Researcher: The target is the copper chaperone PCu(A)C from an unclassified Lysobacter.

Target sequence: MKTLAFFLGALVLPMMGCAQSKPAICAPQFTQATVRVMPVEMPMQAAYVTIHNPCKQVIEITSASSSGWADVSLHSTQIVNGVSKMRAMPVLTIAPGATVQMHSGGTHIMLMSPTRKVRAGDRTELTFTLRDGRTLRVPFAVKPI

Starting minibinder: GIREEIDKFVKENPKFKPPLYLPDIFEIEGPYAIFYRENGKLVFIAAKTLEVLFREAKEIIKQ

Co-folded model of the target and the binder:
């Protein structure tokens, strides 16, 4: 019996790496995510969030959804003859390094036909779909007006 | 009152749904809102008075 096992143990330097998971996929950052609610039931709600793109590439959000509402869409506001006109945006584009801050009178999220009663203090979640196919689940705080 | 103004508008312009009073949803844009479909997509218009809202809605019909 001849056991010839020379294991040249290559010194595997295990880690140049930081201990944190790398953002091999750079992703947008969501803050201040809020659904605003009345003390009475309403057929819709508005939601607002701040979205920062820390990436060197454009980020494109193509849709949003939530199990809490039958229809979720991003809207922009345009003034026409002294009237605010709010259209669904087919895409929200966020340039590298840019921040979009949603607010009344600007860009906002329209939440149509809640599937359950929406109350202040509830936890809810919106899912954003990016053009590259990623889905991002974002918690939203439900706050009173 | 406001309800009578809304009812009159709806009778005269049957293509629109009744306007809504949504003060806390459309704080800057509203409180009066109406919606319609433009190329199959939902559009909201909002104004501070029914007079302005109905004026714009009638212009949309003419287009």
């Amino acid at each position: 019996m001849k056991t010839l096992a020379f294991f040249l143990g290559a010194l595997v330097l295990p880690m140049m790496g930081c201990a944190q998971s790398k953002p091999a996929i750079c992703a947008p950052q969501f803050t201040q995510a809020t659904v605003r609610v009345m003390p009475v039931e309403m057929p819709m709600q508005a939601a607002y969030v701040t979205i920062h793109n820390p990436c060197k590439q454009v980020i494109e959000i193509t849709s949003a959804s939530s199990s809490g509402w039958a229809d979720v869409s991003l809207h922009s506001t345009q003034i026409v003859n002294g009237v605010s006109k709010m259209r669904a945006m087919p895409v929200l584009t966020i340039a590298p390094g840019a921040t979009v801050q949603m607010h009344s009178g600007g860009t906002h999220i329209m939440l149509m036909s809640p599937t359950r009663k929406v109350r202040a203090g509830d936890r809810t979640e919106l899912t954003f779909t990016l053009r590259d196919g990623r889905t991002l689940r974002v918690p939203f705080a439900v706050k009173p007006i | 009152g406001i309800r009578e103004e809304i009812d009159k508008f709806v009778k005269e312009n049957p293509k629109f749904k009744p306007p809504l009073y949504l003060p806390d949803i459309f704080e800057i844009e509203g409180p009066y809102a109406i919606f319609y479909r433009e190329n199959g997509k939902l559009v909201f218009i909002a104004a501070k008075t029914l007079e302005v809202l109905f004026r714009e809605a009638k212009e949309i019909i003419k287009q």

Modeller: All structures and outcomes here come from prediction rather than measurement.

Researcher: The first round is Y36D, in the binder's first strand, where tyrosine grazes target K85. What happens?

Modeller: It ranks worse. The binder cannot be placed reliably, so no contacts explain why.

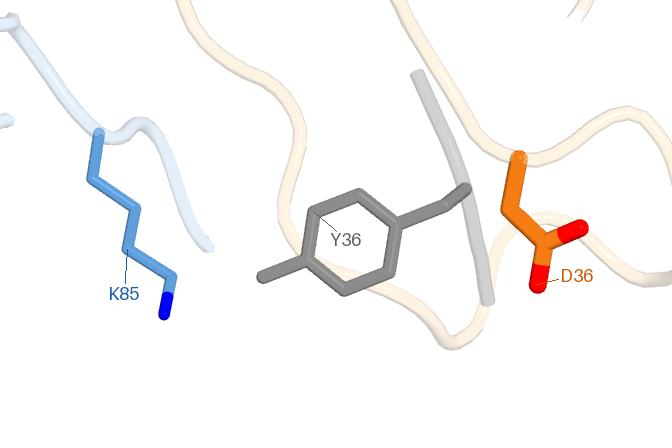
Y36D overlaid on the earlier pose near target K85, with the old side chain gray, the new orange and target residues blue. Here and below, any dashes link polar atoms that lie close in one sampled model; a bond that most other predictions lack is treated as absent in the text.

Researcher: What about E27D? This loop glutamate only brushes target S104.

Modeller: The ranking holds level, and the start remains the running best. The shorter aspartate rests against target S104, and binder F26 gains a backbone hydrogen bond to target G105, without evident benefit.

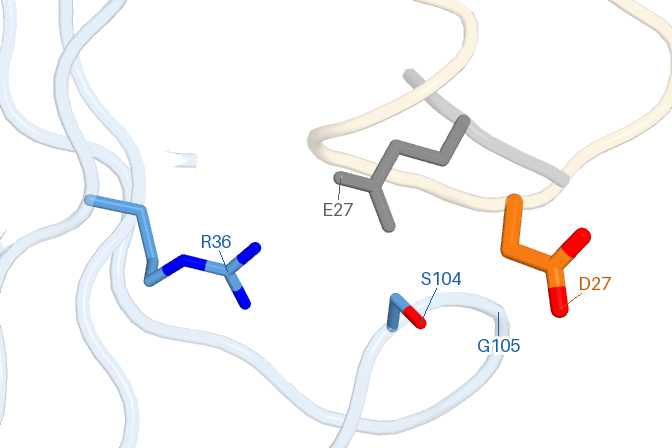
E27D beside target R36, S104 and G105.

Researcher: In the same loop, E29A removes a glutamate lying against target S84.

Modeller: It ranks about the same and is not kept. Alanine just skims target S84 and M86, suggesting the glutamate contributes little.

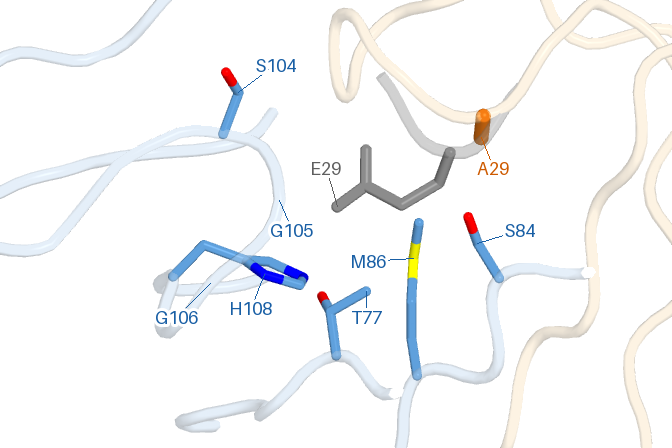
E29A near target S84, M86 and G105.

Researcher: And E29D+V43L? Binder E29 meets target S84, while V43, in the binder's second strand, lies against target K85 and R87.

Modeller: The pair comes out behind in the prediction, with no dependable pose. Neither edit can be blamed separately.

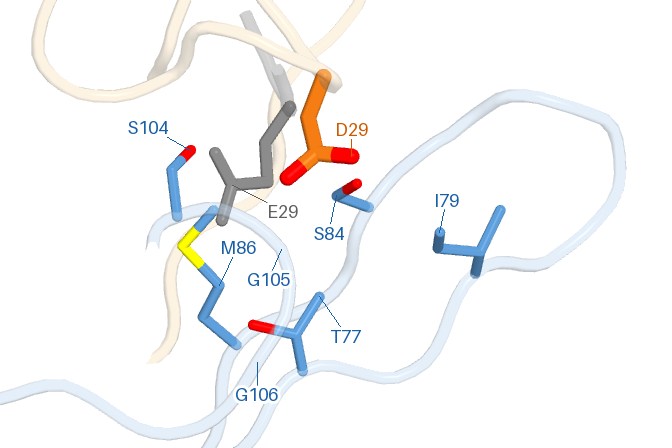
E29D near target I79, S84 and M86.

Researcher: E38D+V52A shortens a first-strand glutamate salt-bridged to target R87 and a third-helix valine grazing target G82 and V83.

Modeller: It roughly ties, so the start stays. Aspartate preserves the bridge and alanine still brushes target V83, which may explain the tolerance.

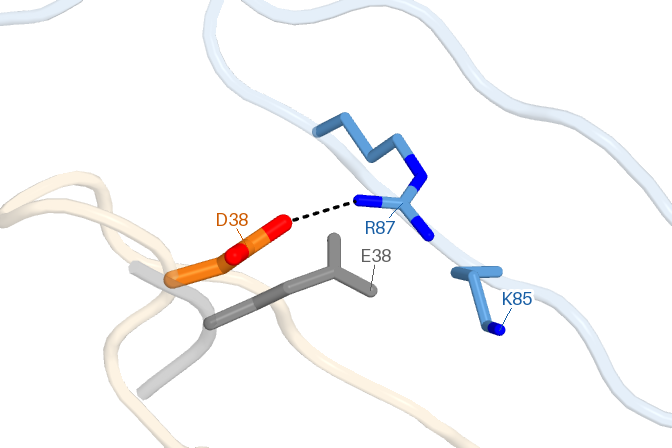
E38D beside target K85 and R87.

Researcher: Next is P19F+D24E. The loop proline has no lasting target contact; the aspartate, in the second helix, touches target I145.

Modeller: This ranks far better and becomes the running best. Binder F19 settles against target P43 and M44, while the glutamate reaches target M38. Binder I25 gains target M42, and binder F26 gains target M44 and A46, though some other contacts go. Fuller coverage of this nonpolar patch probably helps, but neither edit earns the credit alone.

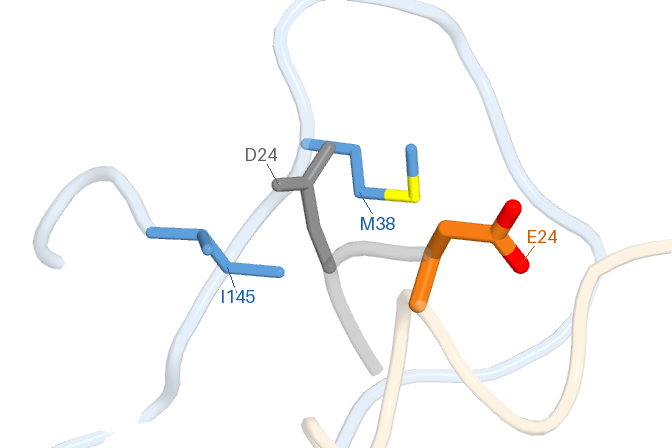
D24E with target M38 and I145.

Researcher: On that design, I25E replaces a second-helix isoleucine nestled against target M42, M44 and Q45.

Modeller: It falls far behind in the prediction. Glutamate touches target I145 instead, and binder E56 loses its salt bridge to target K85. A charge probably suits the methionine-rich patch poorly.

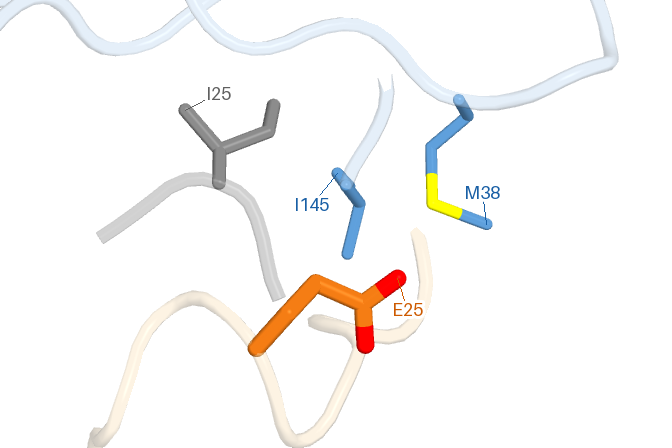
I25E near target M38 and I145, with the old binder overlaid on the new pose.

Researcher: How about F19I+E38D? The phenylalanine covers target P43 and M44, and the glutamate pairs with target R87.

Modeller: That is far inferior by the score. Isoleucine retains only target M44, and aspartate loses the bridge. Since E38D is tolerated alongside V52A, losing the broad aromatic ring is a plausible cause, though not an isolated one.

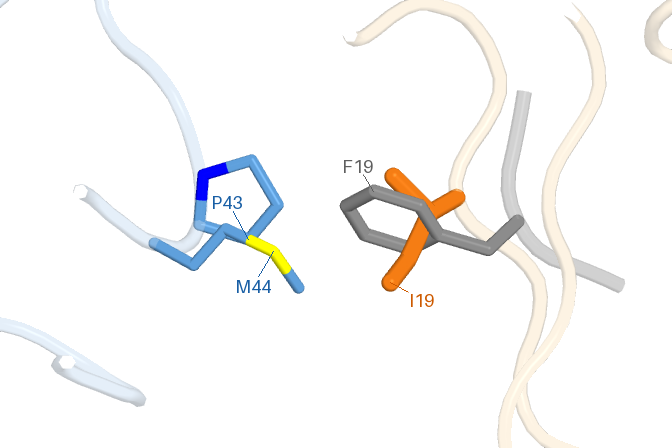
F19I beside target P43 and M44.

Researcher: G30Y puts a ring on a loop glycine with no persistent target contact.

Modeller: The ranking hardly moves, and glycine stays. Tyrosine reaches target I79 and S84, but binder I25 loses target M42, perhaps cancelling any gain.

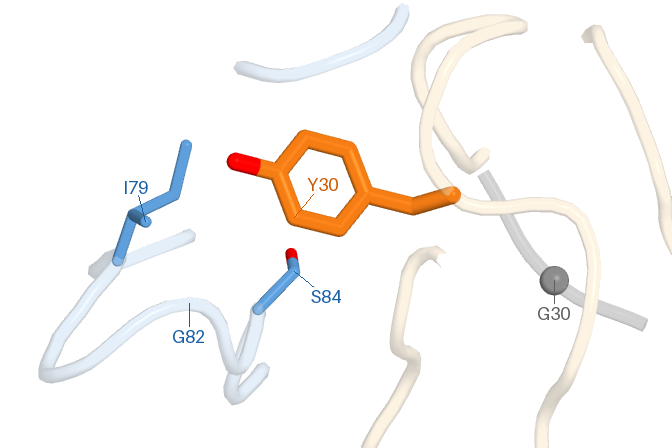
G30Y near target I79, G82 and S84.

Researcher: What of K41A+E56L? The second-strand lysine touches target A88; the third-helix glutamate touches target V83 and bridges to target K85.

Modeller: Together they rank far worse. No trustworthy pose emerges to show why.

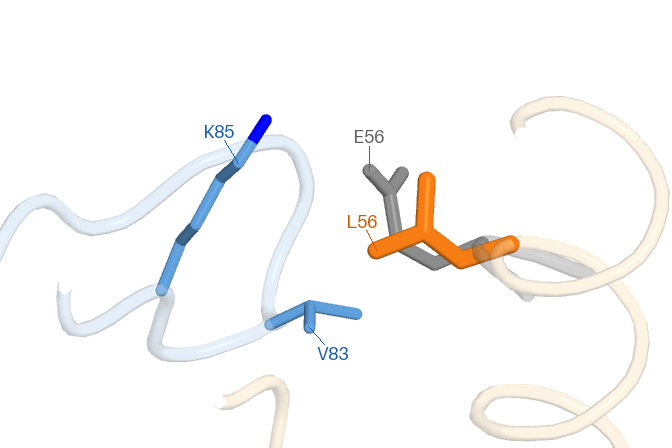
E56L, from the paired edits, near target V83 and K85.

Researcher: And E56L alone, replacing that same partner of target V83 and K85?

Modeller: It comes out far behind. Leucine keeps the contact with target V83 but cannot form the salt bridge, so the charge pairing appears to be what matters.

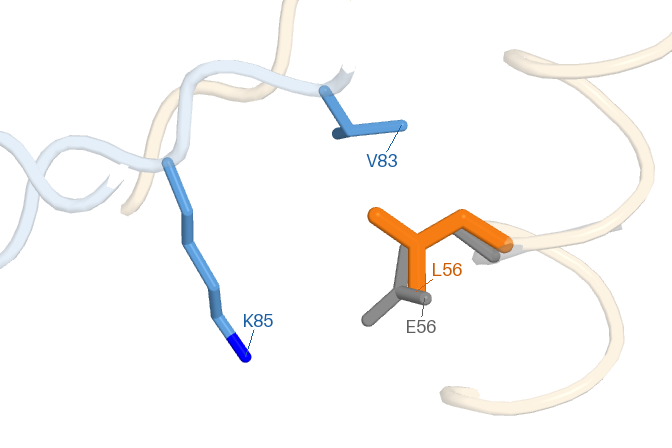
E56L beside target V83 and K85.

Researcher: V43S+A46T changes the second strand, where valine lies against target K85 and R87, and alanine shares a backbone hydrogen bond with target S84.

Modeller: By the score, it is far inferior. Threonine keeps that bond and adds another to target S84, but serine makes only glancing contacts. Binder F44 loses target M44, and binder I45 loses target V83. Lost packing may outweigh the added bond, though the edits' effects cannot be separated.

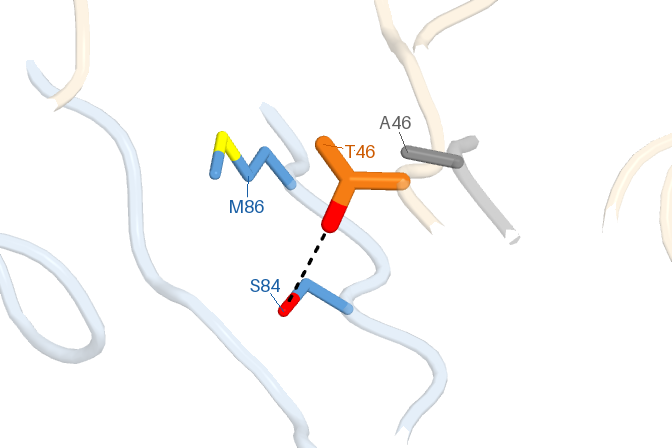
A46T beside target S84 and M86.

Researcher: Now E29K+E38V. Binder E29 by now only brushes target S84, and binder E38 pairs with target R87.

Modeller: This ranks far worse, and its placement is uncertain. Valine cannot form a salt bridge, which could contribute, as could the charge reversal in the loop.

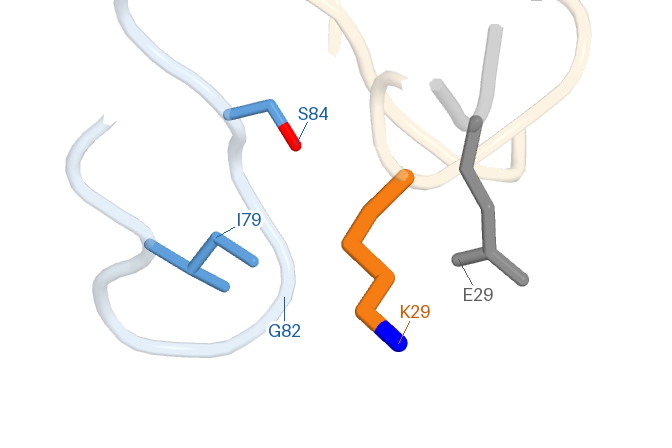
E29K near target I79, G82 and S84.

Researcher: F44E replaces a second-strand ring sitting among target M44, H75, M86 and M110, with a backbone hydrogen bond to that M86.

Modeller: The prediction puts it behind. Glutamate keeps the backbone bond, still touches target M86 and M110, and hydrogen-bonds to target H75, but loses target M44. A polar bond probably cannot repay the cost of putting a charge among methionines.

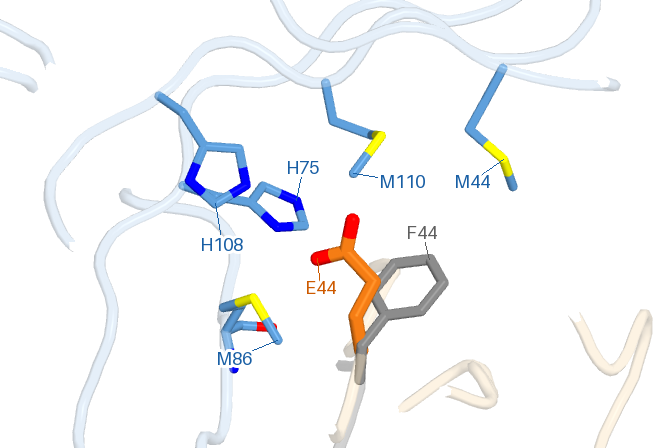
F44E among target M44, H75, M86 and M110.

Researcher: What does V52E do? The valine skims target N81, G82 and V83.

Modeller: It ranks better and joins the running best. Glutamate skims the same residues, and binder E27 loses target S104, so the contacts do not explain the gain.

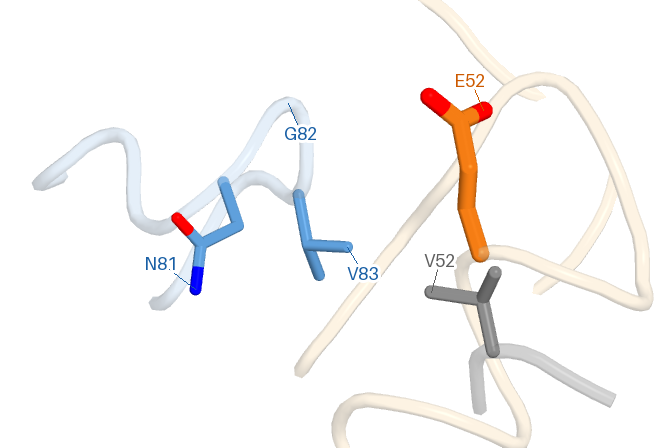
V52E near target N81, G82 and V83.

Researcher: Y36S removes a tyrosine that now hydrogen-bonds to target K85.

Modeller: That lands far behind in the prediction. Serine makes no lasting target contact, and binder I45 loses target V83. Like aspartate earlier, serine probably lacks the reach and bulk this position needs.

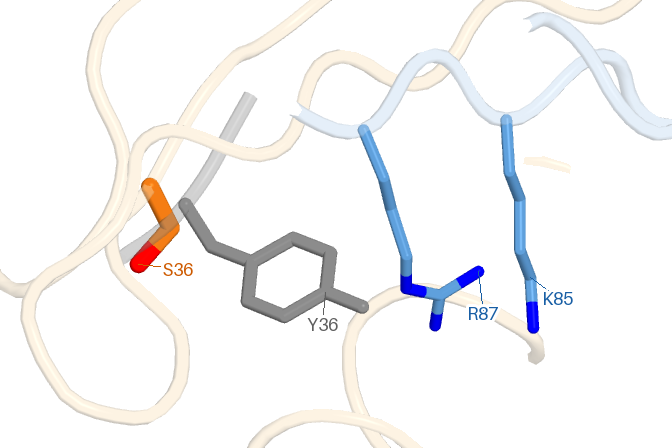
Y36S near target K85 and R87.

Researcher: P23A changes a second-helix proline with no consistent target contact.

Modeller: It is superior by the score and is carried forward. Alanine makes no such contact either. It might favor the helix by restoring a backbone amide hydrogen, but the contacts offer no explanation.

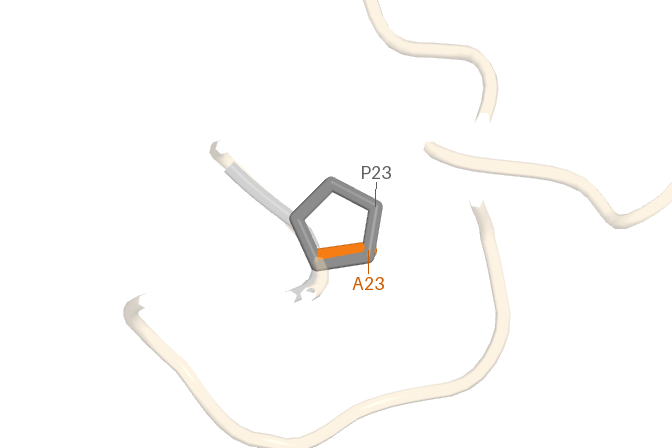
P23A, with no target residue close enough to draw.

Researcher: And E27D+E38Q? Binder E27 now bridges to target R36 and touches target I145, while binder E38 pairs with target R87.

Modeller: The combination ranks far worse. Aspartate shifts to target S104, and glutamine finds no stable partner. Losing both arginine bridges is a likely cause. The earlier, neutral E27D has no such bridge to lose, so it cannot clear that edit here.

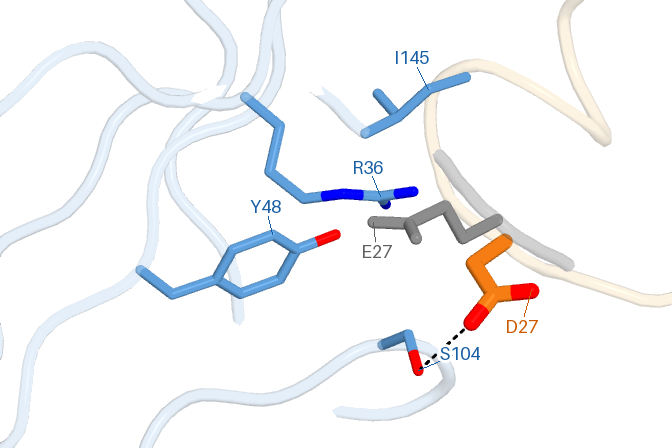
E27D among target R36, Y48, S104 and I145.

Researcher: What about E38P, replacing only the partner of target R87?

Modeller: It comes out far behind. The bridge disappears, and binder I28 loses target M86, although binder Y21 gains target M38. The missing charge probably matters, and proline may also distort the strand.

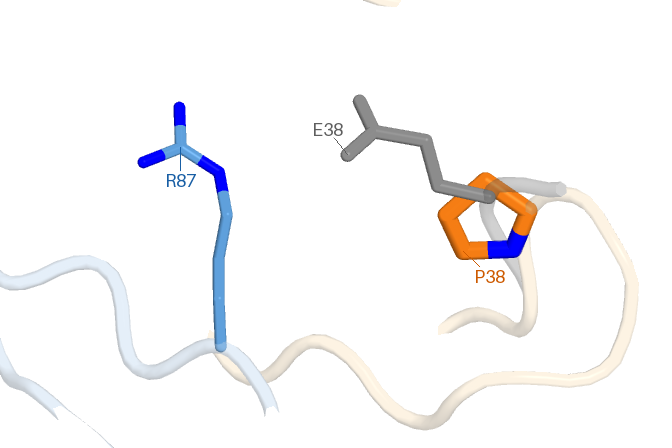
E38P beside target R87.

Researcher: Which design is best overall?

Modeller: The one carrying P19F+P23A+D24E+V52E, which ranks far better than the start and has a confidently predicted interface.

Its sequence: GIREEIDKFVKENPKFKPFLYLAEIFEIEGPYAIFYRENGKLVFIAAKTLEELFREAKEIIKQ

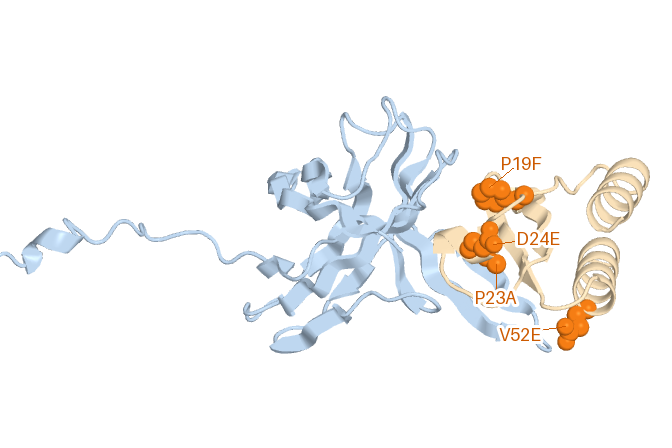
The final complex, with the target pale blue, the binder pale orange and side chains differing from the start as orange spheres.

Researcher: What does this target want from a binder?

Modeller: The predictions favor nonpolar side chains over its methionines: binder F19 and I25 around target M44, and binder F26 and F44 against target M86 and M110. The backbones of binder F44 and A46 pair with target M86 and S84, flanked by packing from binder V43 and I45.

They also favor acidic residues at binder positions 27, 38 and 56, facing target R36, R87 and K85 respectively, and keeping binder Y36. Binder A23 and E52 help for reasons the contacts leave open, while binder E24 is supported only together with F19.

By these predictions, avoid acidic side chains at binder positions 25 and 44, small ones at 36, and edits that break the salt bridges.